# Reading mutations in a minibinder against a Panacea domain protein

The starting design is a 65-residue helical minibinder set against an antitoxin SocA-like Panacea domain-containing protein from Pseudomonadota. All structures and outcomes here are computed predictions, with no experiment behind them.

Target sequence, possibly one domain of the protein: MYDARAIANFFLDRAAEQGMTLTIMTLLKVLYFSHAWYLAKHNAPLVAQPFEAWRHGPVNRVVYDQFKEYGEREIDRRAHSFDPKLLKFVPTPYDFDEYTSDFLENIYDYYSKFHPFKLSHLTHEKGGPWDIVWSQAEKQAVPGMIIPNELISTWFKGKDALYWTDRERRMAT

Starting binder: MDRLKRLITKAYYENAPDEEVNNVISLFSKKQYKQFKKFKKAFKKHFGDFPLYDVLYNFYFDVLQ

The two are predicted to dock like this:
């Protein structure tokens, strides 16, 4: 498992390397899909912190809180975490192995091409993890419900992950 | 630690007033309380003023978890 802020900073750096910027909406959805496909493939969580069902799809609260002041603006800063040795907040470091880096790059490259509304729509599929939790919260008036990793894993194992799976198959041969 | 995690999460989810959040903080060990004081000071310096339930929730992720 990795800190959500470390993965967010990886994606922000990859966008910058491509001469692009991200909004919080795109960042949150790419983070979610990374976690979802990793769960499906490895039966283990990628992201340490939970995702919650919000109106526009799954949200990682830890990453949301880092960038919520941007609103719809493009993000030009990095997420910070507390360093207990320095007793201050520092840019959250990441040091992913080759496999994890390739996985994250493949997910980012695939999903970052979608318009933010399309990404949000993809998370709203009927019977999907967000839909189940959101429908229960709305019915019982309990907002911001955690989306269990088991629901995410079960749903995404049943899906066909064509694009990045094909690349990974070729690398494994 | 499951009890403390549940109480911190509940306080965050409910936007609990400072009095209720302080009741949760009162359950900290001496070591945890010392760590929280340092964290709270650094959090305010870096992010400015936030509700206490928000500071406590971030402390859970950065230090206790």
């Amino acid at each position: 498992m990795y800190d959500a802020r470390a993965i967010a900073n990886f994606f922000l750096d990859r966008a910058a390397e491509q001469g692009m910027t991200l909004t919080i909406m795109t960042l949150l959805k790419v983070l979610y899909f990374s976690h979802a496909w990793y769960l499906a493939k490895h039966n283990a969580p990628l992201v340490a912190q939970p995702f919650e069902a919000w109106r526009h799809g799954p949200v990682n609260r830890v990453v949301y809180d880092q960038f919520k002041e941007y609103g719809e603006r493009e993000i030009d800063r990095r997420a910070h975490s507390f360093d207990p040795k320095l007793l201050k907040f520092v840019p959250t470091p990441y040091d992913f192995d080759e496999y994890t880096s390739d996985f994250l790059e493949n997910i980012y490259d695939y999903y970052s091409k979608f318009h933010p509304f399309k990404l949000s729509h993809l998370t709203h599929e009927k019977g999907g993890p967000w839909d189940i939790v959101w429908s229960q919260a709305e019915k019982q008036a309990v907002p911001g419900m955690i989306i269990p990793n088991e629901l995410i894993s079960t749903w995404f194992k049943g899906k066909d992950a064509l694009y990045w799976t094909d690349r990974e198959r070729r690398m494994a041969t | 630690m499951d009890r403390l995690k549940r109480l911190i999460t509940k306080a965050y989810y409910e936007n609990a007033p400072d009095e209720e959040v302080n009741n949760v903080i009162s359950l900290f060990s001496k070591k945890q309380y010392k760590q929280f004081k340092k964290f709270k000071k650094a959090f305010k310096k870096h992010f400015g003023d936030f509700p206490l339930y928000d500071v406590l929730y971030n402390f859970y992720f950065d230090v206790l978890q």

In binder helix 1, Y12 hydrogen-bonds to target R61, and Y13 lies against target V142 and G144. Helix 3 gathers F39, A42, F43, H46 and F47 around target F89, and the following loop rests F50 on target K68. In helix 4, D54 sits near target D65, F61 meets target Q49, and D62 forms a salt bridge with target R5. Binder F39, A42, D62 and V63 also touch target F82.

## K38I

If the binder carried K38I, would its predicted binding get stronger?

Result: No, it would stay about the same. Both side chains reach from helix 3 to target L87, suggesting that a hydrocarbon surface is enough here. The starting design remains the running best.

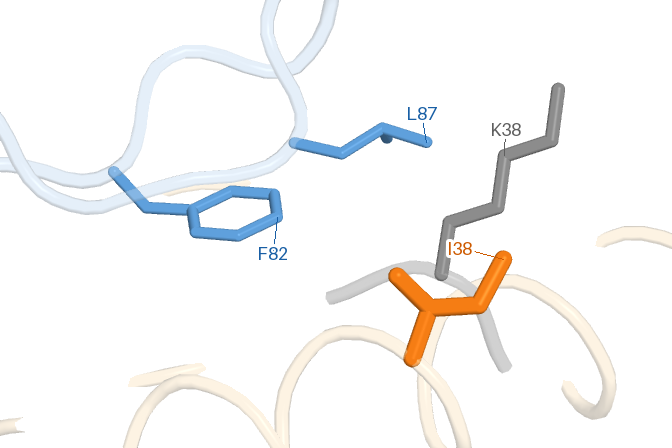
K38I, with the old side chain gray, the new one orange, and target F82 and L87 blue. Throughout, dashed lines are the polar contacts of just the one model drawn; the text counts only contacts that most of the models share.

## Y13I

Is the Y13I mutant predicted to bind more tightly or more loosely than the running best?

Result: Neither; it does about as well. Isoleucine only grazes target P143 and G144, so tyrosine's fuller contact with that loop seems to add little in this pose. Y13 stays.

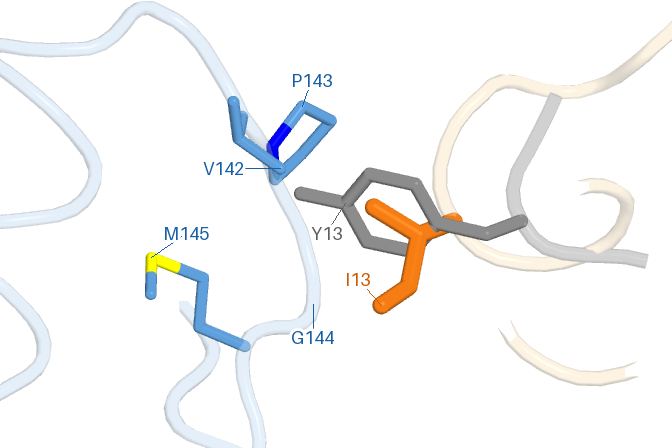
Y13I beside target V142, P143, G144 and M145.

## F43V

Is predicted binding preserved, improved or reduced following F43V?

Result: Reduced. Phenylalanine lies against target F89, but the mutant has no reliable placement to compare. Valine's branched side chain may suit helix 3 poorly, and it is dropped.

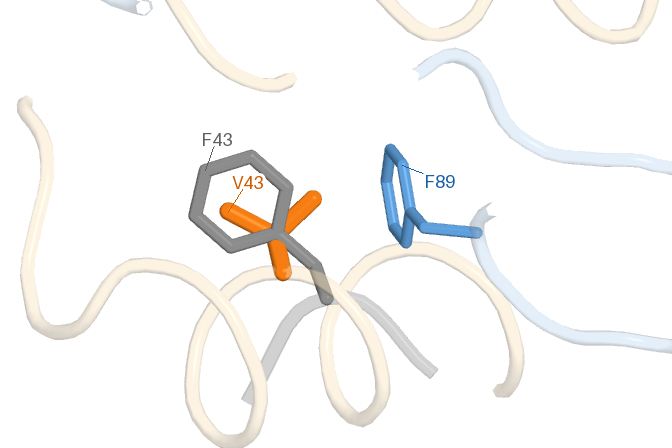
F43V beside target F89.

## F39W

Does F39W impair predicted binding?

Result: Yes, it is impaired. Binder F39 touches target F82 and F89, and the larger tryptophan may not fit there, though the mutant's pose is too uncertain to tell. F39 stays.

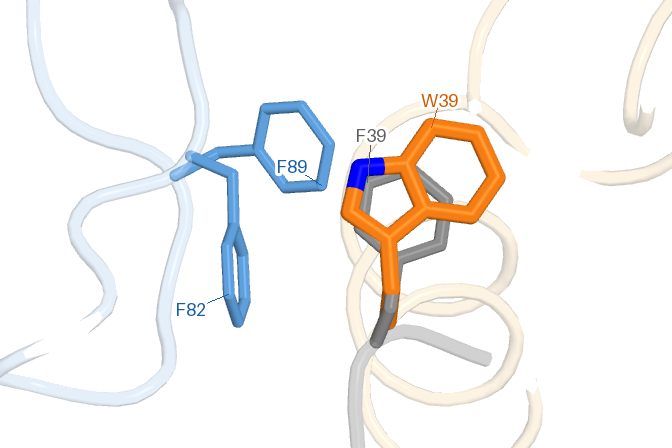
F39W with target F82 and F89.

## F50W

If the binder carried F50W, would its modelled binding get stronger?

Result: Yes, it would. This loop residue moves its contact from target K68 to D65. Binder Y13 gains target P50, N15 hydrogen-bonds to target R61, and Y12 now bonds to that arginine through its backbone, while K38 leaves target L87. The larger ring may help by reseating helix 1. This mutant becomes the running best.

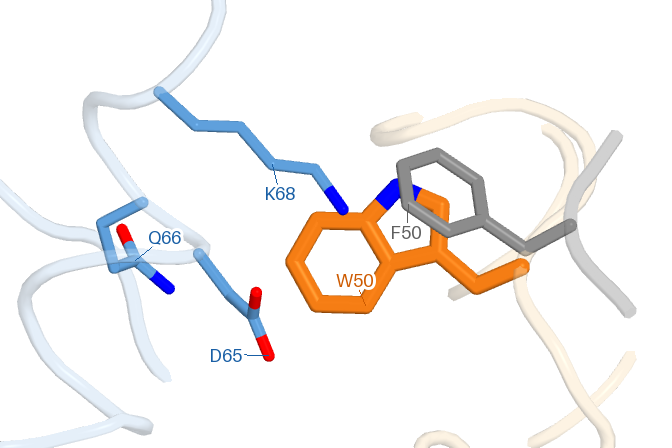
F50W with target D65, Q66 and K68.

## F43H, Y57L and D62N

With F43H, Y57L and D62N, is binding expected to be tighter or looser than in the running best?

Result: Looser. H43 still meets target F89, but L57 in helix 4 loses tyrosine's contacts with target Q49 and V62. N62 replaces the salt bridge to target R5 with a hydrogen bond, and the pose shifts. Either loss could matter, and none of the mutations is kept.

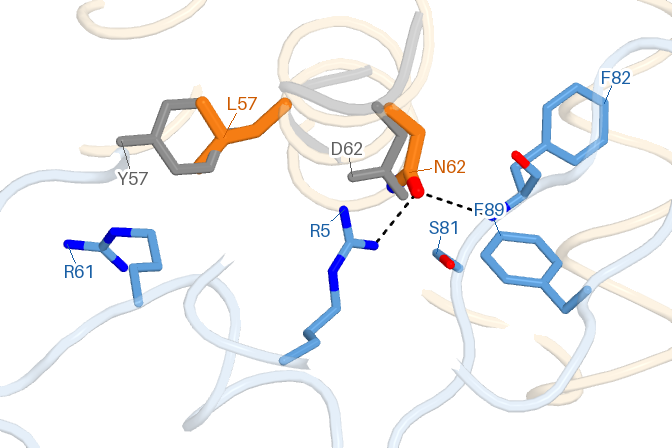
D62N and Y57L near target R5, R61 and F82, with the old binder laid onto the new pose.

## Y13R, F43Y and F47E

Is computed binding preserved, improved or reduced following Y13R, F43Y and F47E?

Result: Greatly reduced, with no dependable pose. In the running best, Y13 touches target P50, E52 and I146, F43 meets target F89, and F47 meets target Q66 and F89. A charge beside that ring may be costly, but its effect is not isolated. The set is discarded.

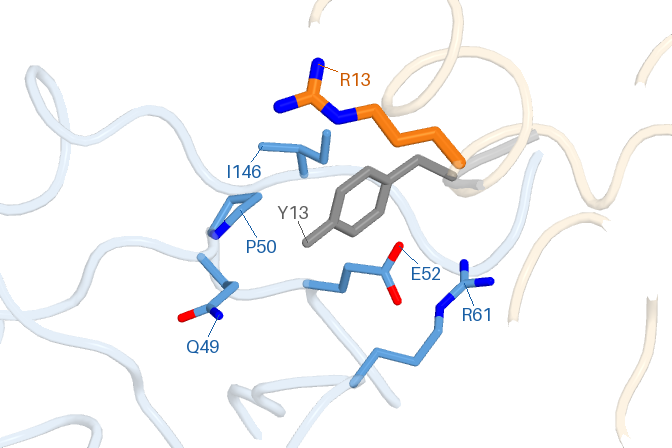
Y13R laid onto the earlier pose, near target P50, E52, R61 and I146.

## D62E

Does D62E impair modelled binding?

Result: Yes. Glutamate keeps the salt bridge to target R5 and the hydrogen bond to the target F82 backbone, but the binder shifts. Helix 1 trades contacts, losing among others the bond from N15 to target R61. The extra length probably displaces the binder, and D62 stays.

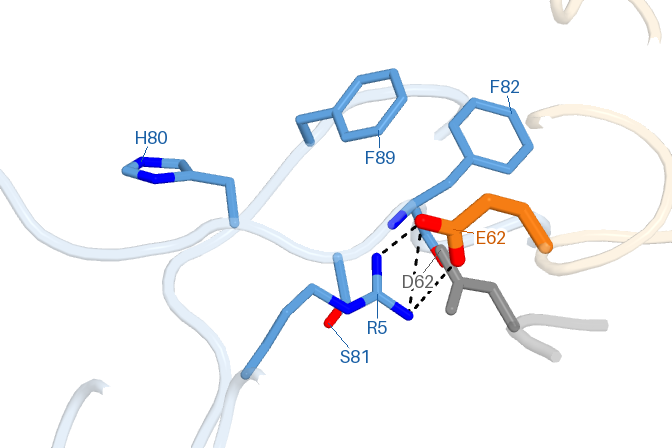
D62E with target R5, S81 and F82.

## Y12S, F39H and F47Y

Would Y12S, F39H and F47Y together strengthen predicted binding?

Result: No, it would weaken sharply, and the mutant cannot be placed reliably. Serine lacks the ring that Y12 lays on target R61, while the other mutations bring polar groups toward target F89. Any of these could contribute, and all are dropped.

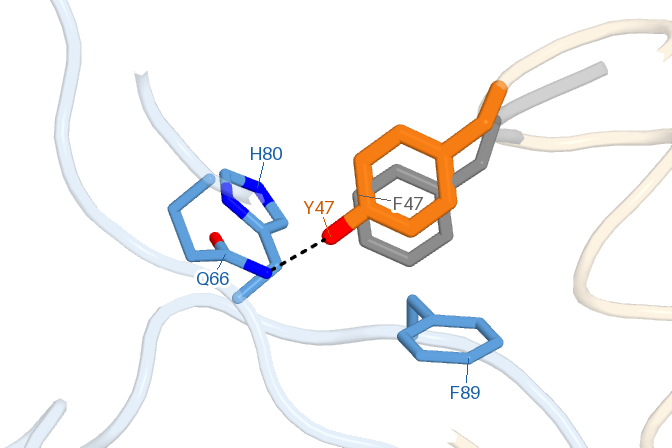
F47Y with target Q66, H80 and F89.

## F43A

Is the F43A mutant expected to bind more tightly or more loosely than the running best?

Result: Neither; it binds about as well in the model. Alanine still reaches target F89, so the ring appears dispensable. Valine's earlier setback may therefore reflect its shape or the earlier background more than lost bulk. The running best is unchanged.

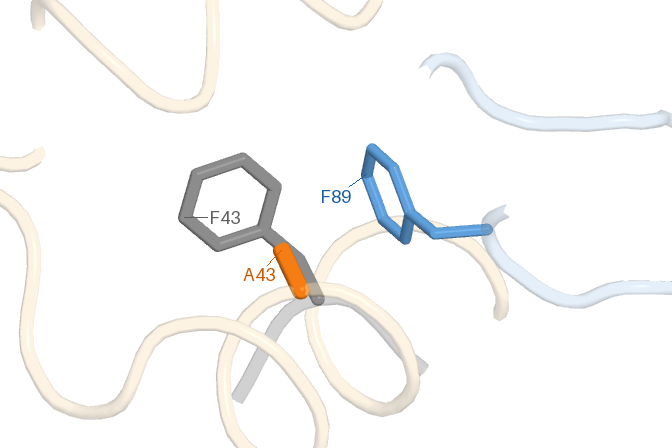
F43A beside target F89.

## A42E

Is predicted binding preserved, improved or reduced following A42E?

Result: Preserved. Glutamate touches target F82 and F89 just as alanine does, perhaps using its hydrocarbon stem while the charge faces water. It is not carried forward.

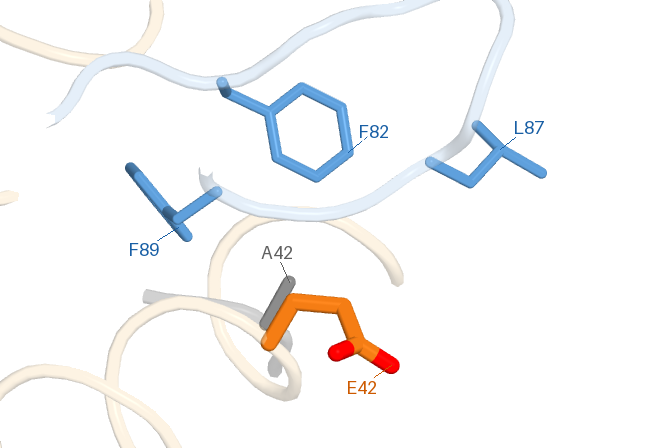
A42E with target F82, L87 and F89.

## F39W alongside W50

Does F39W impair predicted binding now that the binder carries W50?

Result: Yes, again. Tryptophan keeps the contacts with target F82 and F89, but binder Y12 and N15 lose hydrogen bonds to target R61, and Y13 leaves target P50. Added bulk in helix 3 seems to unsettle helix 1. F39 stays.

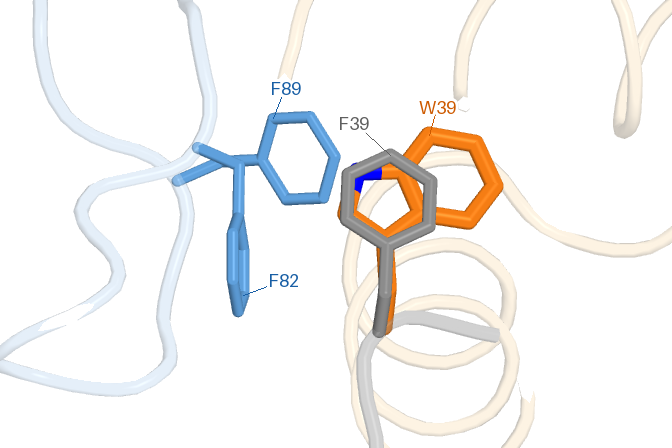
F39W beside target F82 and F89.

## F61L

If the binder carried F61L, would its computed binding get stronger?

Result: Yes, much stronger. Phenylalanine in helix 4 meets polar target Q49, whereas leucine settles on target V62, plausibly a better hydrophobic match. Binder Y13 also gains contact with target R61. L61 joins W50 in the running best.

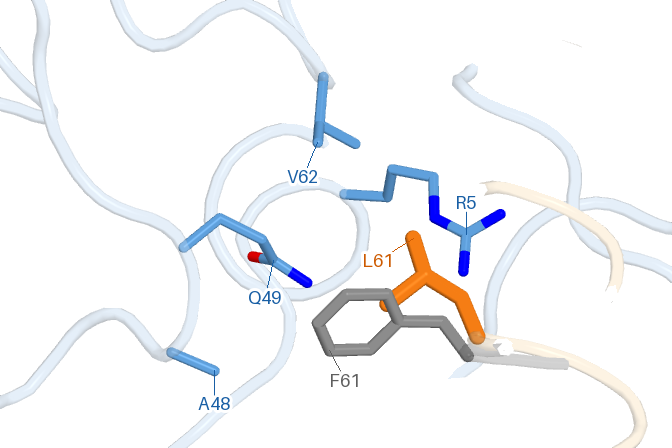
F61L with target Q49 and V62.

## F39W, Y53Q and L61E

With F39W, Y53Q and L61E, is predicted binding tighter or looser than in the running best?

Result: Far looser, with no trustworthy pose. L61E puts a charge where leucine meets target V62, and F39W is already unfavorable alone. Binder Y53 only brushes target R61, so its role is unclear. None is kept.

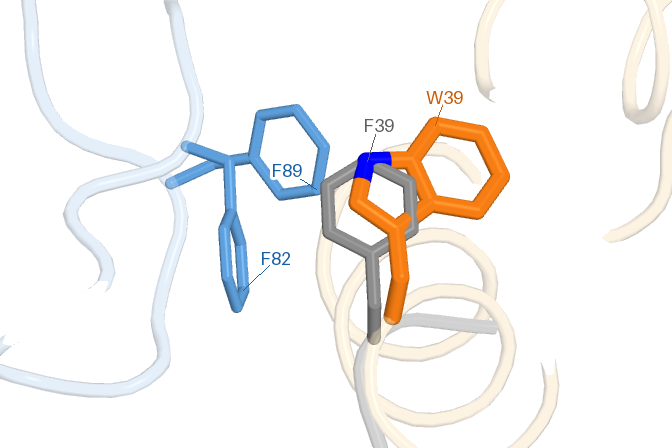
F39W near target F82 and F89.

## Y12E, Y13H and F47Q

Is modelled binding preserved, improved or reduced following Y12E, Y13H and F47Q?

Result: Greatly reduced. E12 gives up tyrosine's hydrogen bonds to target R61, V62 and D65, and Q47 loses hold of target Q66 and F89. H13 finds a hydrogen bond to target E52, apparently too little to compensate. The running best stands.

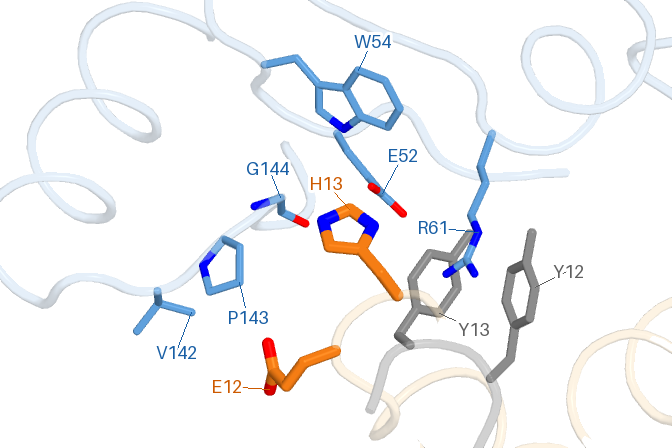
Y13H and Y12E near target E52, W54, R61 and P143, with the old binder laid onto the new pose.

## F28L, F43A and D54T

Do F28L, F43A and D54T impair predicted binding?

Result: No, they improve it. T54 replaces a like-charge pairing with a hydrogen bond to target D65, and binder W50 gains a bond to that residue's backbone. Loop position 28 has no lasting target contact before or after, and A43 still touches target F89. Relief of repulsion is a plausible cause, though D54T is not tested alone. All three enter the running best.

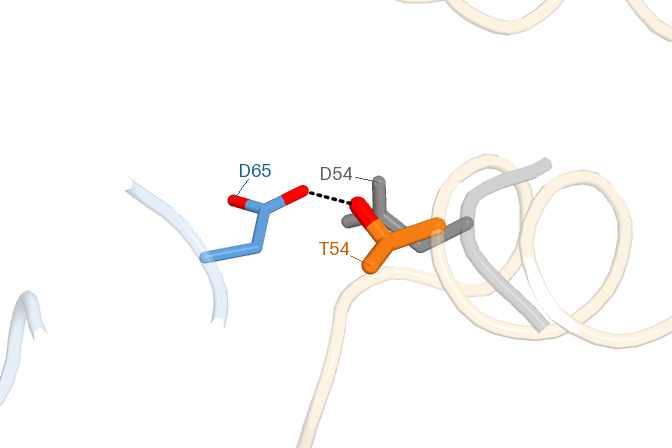
D54T beside target D65.

## Y13L, D62Q and V63M

Would Y13L, D62Q and V63M make computed binding stronger?

Result: No, it would weaken greatly. L13 loses tyrosine's packing against target P50 and E52, and neutral Q62 cannot form the salt bridge to target R5. M63 adds contact with target P84, but the losses seem to dominate. The set is dropped.

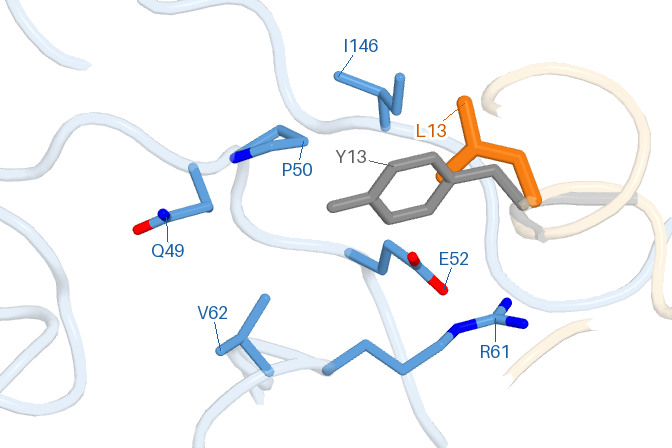
Y13L with target P50, E52, R61 and I146.

## K31E, A42E and A43Y

With K31E, A42E and A43Y, is binding predicted to be tighter or looser than in the running best?

Result: Neither; it is about the same. In helix 3, position 31 makes no steady target contact, while E42 keeps target F82 and F89 and Y43 keeps target F89. These sites appear tolerant, and the running best is unchanged.

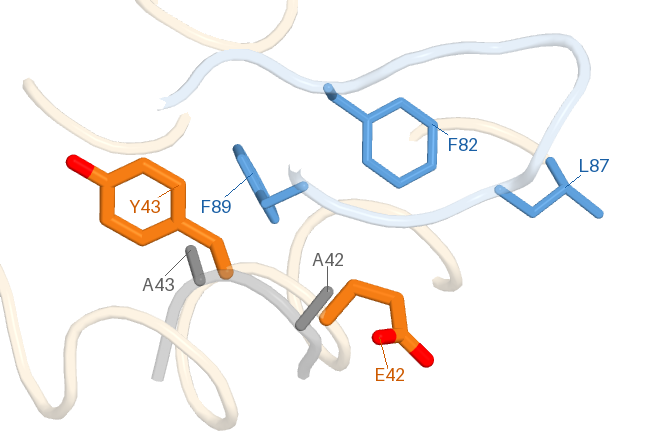
A42E and A43Y with target F82, L87 and F89.

## What this target wants from a binder

The best design overall carries F28L, F43A, F50W, D54T and F61L, and is predicted to bind far better than the start.

Its sequence: MDRLKRLITKAYYENAPDEEVNNVISLLSKKQYKQFKKFKKAAKKHFGDWPLYTVLYNFYLDVLQ

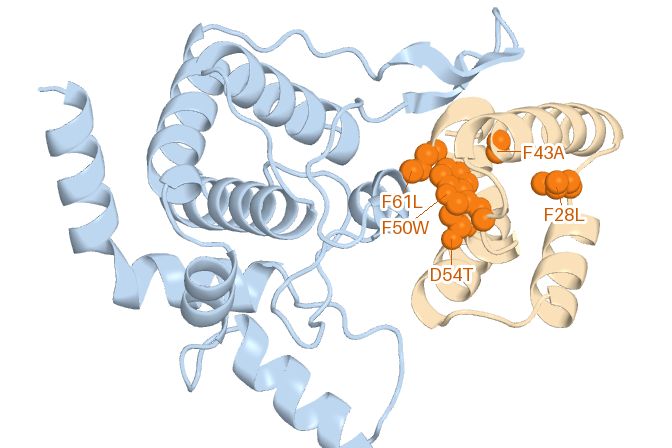
The final complex, with the target pale blue, the binder pale orange and side chains that differ from the start as orange spheres.

The predictions favor leucine at binder position 61 against target V62, and tryptophan at 50 beside target D65. They prefer phenylalanine to tryptophan at 39, against target F82 and F89, and aspartate to glutamate at 62, facing target R5. Each preference rests on a single mutation.

Combined mutations suggest, less firmly, neutral threonine at 54 beside target D65, tyrosines at 12 and 13 around target R61, and phenylalanine at 47 on target F89. Position 13 does accept isoleucine in the starting design. Binder positions 38, 42 and 43 allow some variety, although valine at 43 fares poorly.

The predictions argue against extra bulk at 39, a longer or neutral side chain at 62, and probably charged or polar replacements at the hydrophobic contacts of 47 and 61.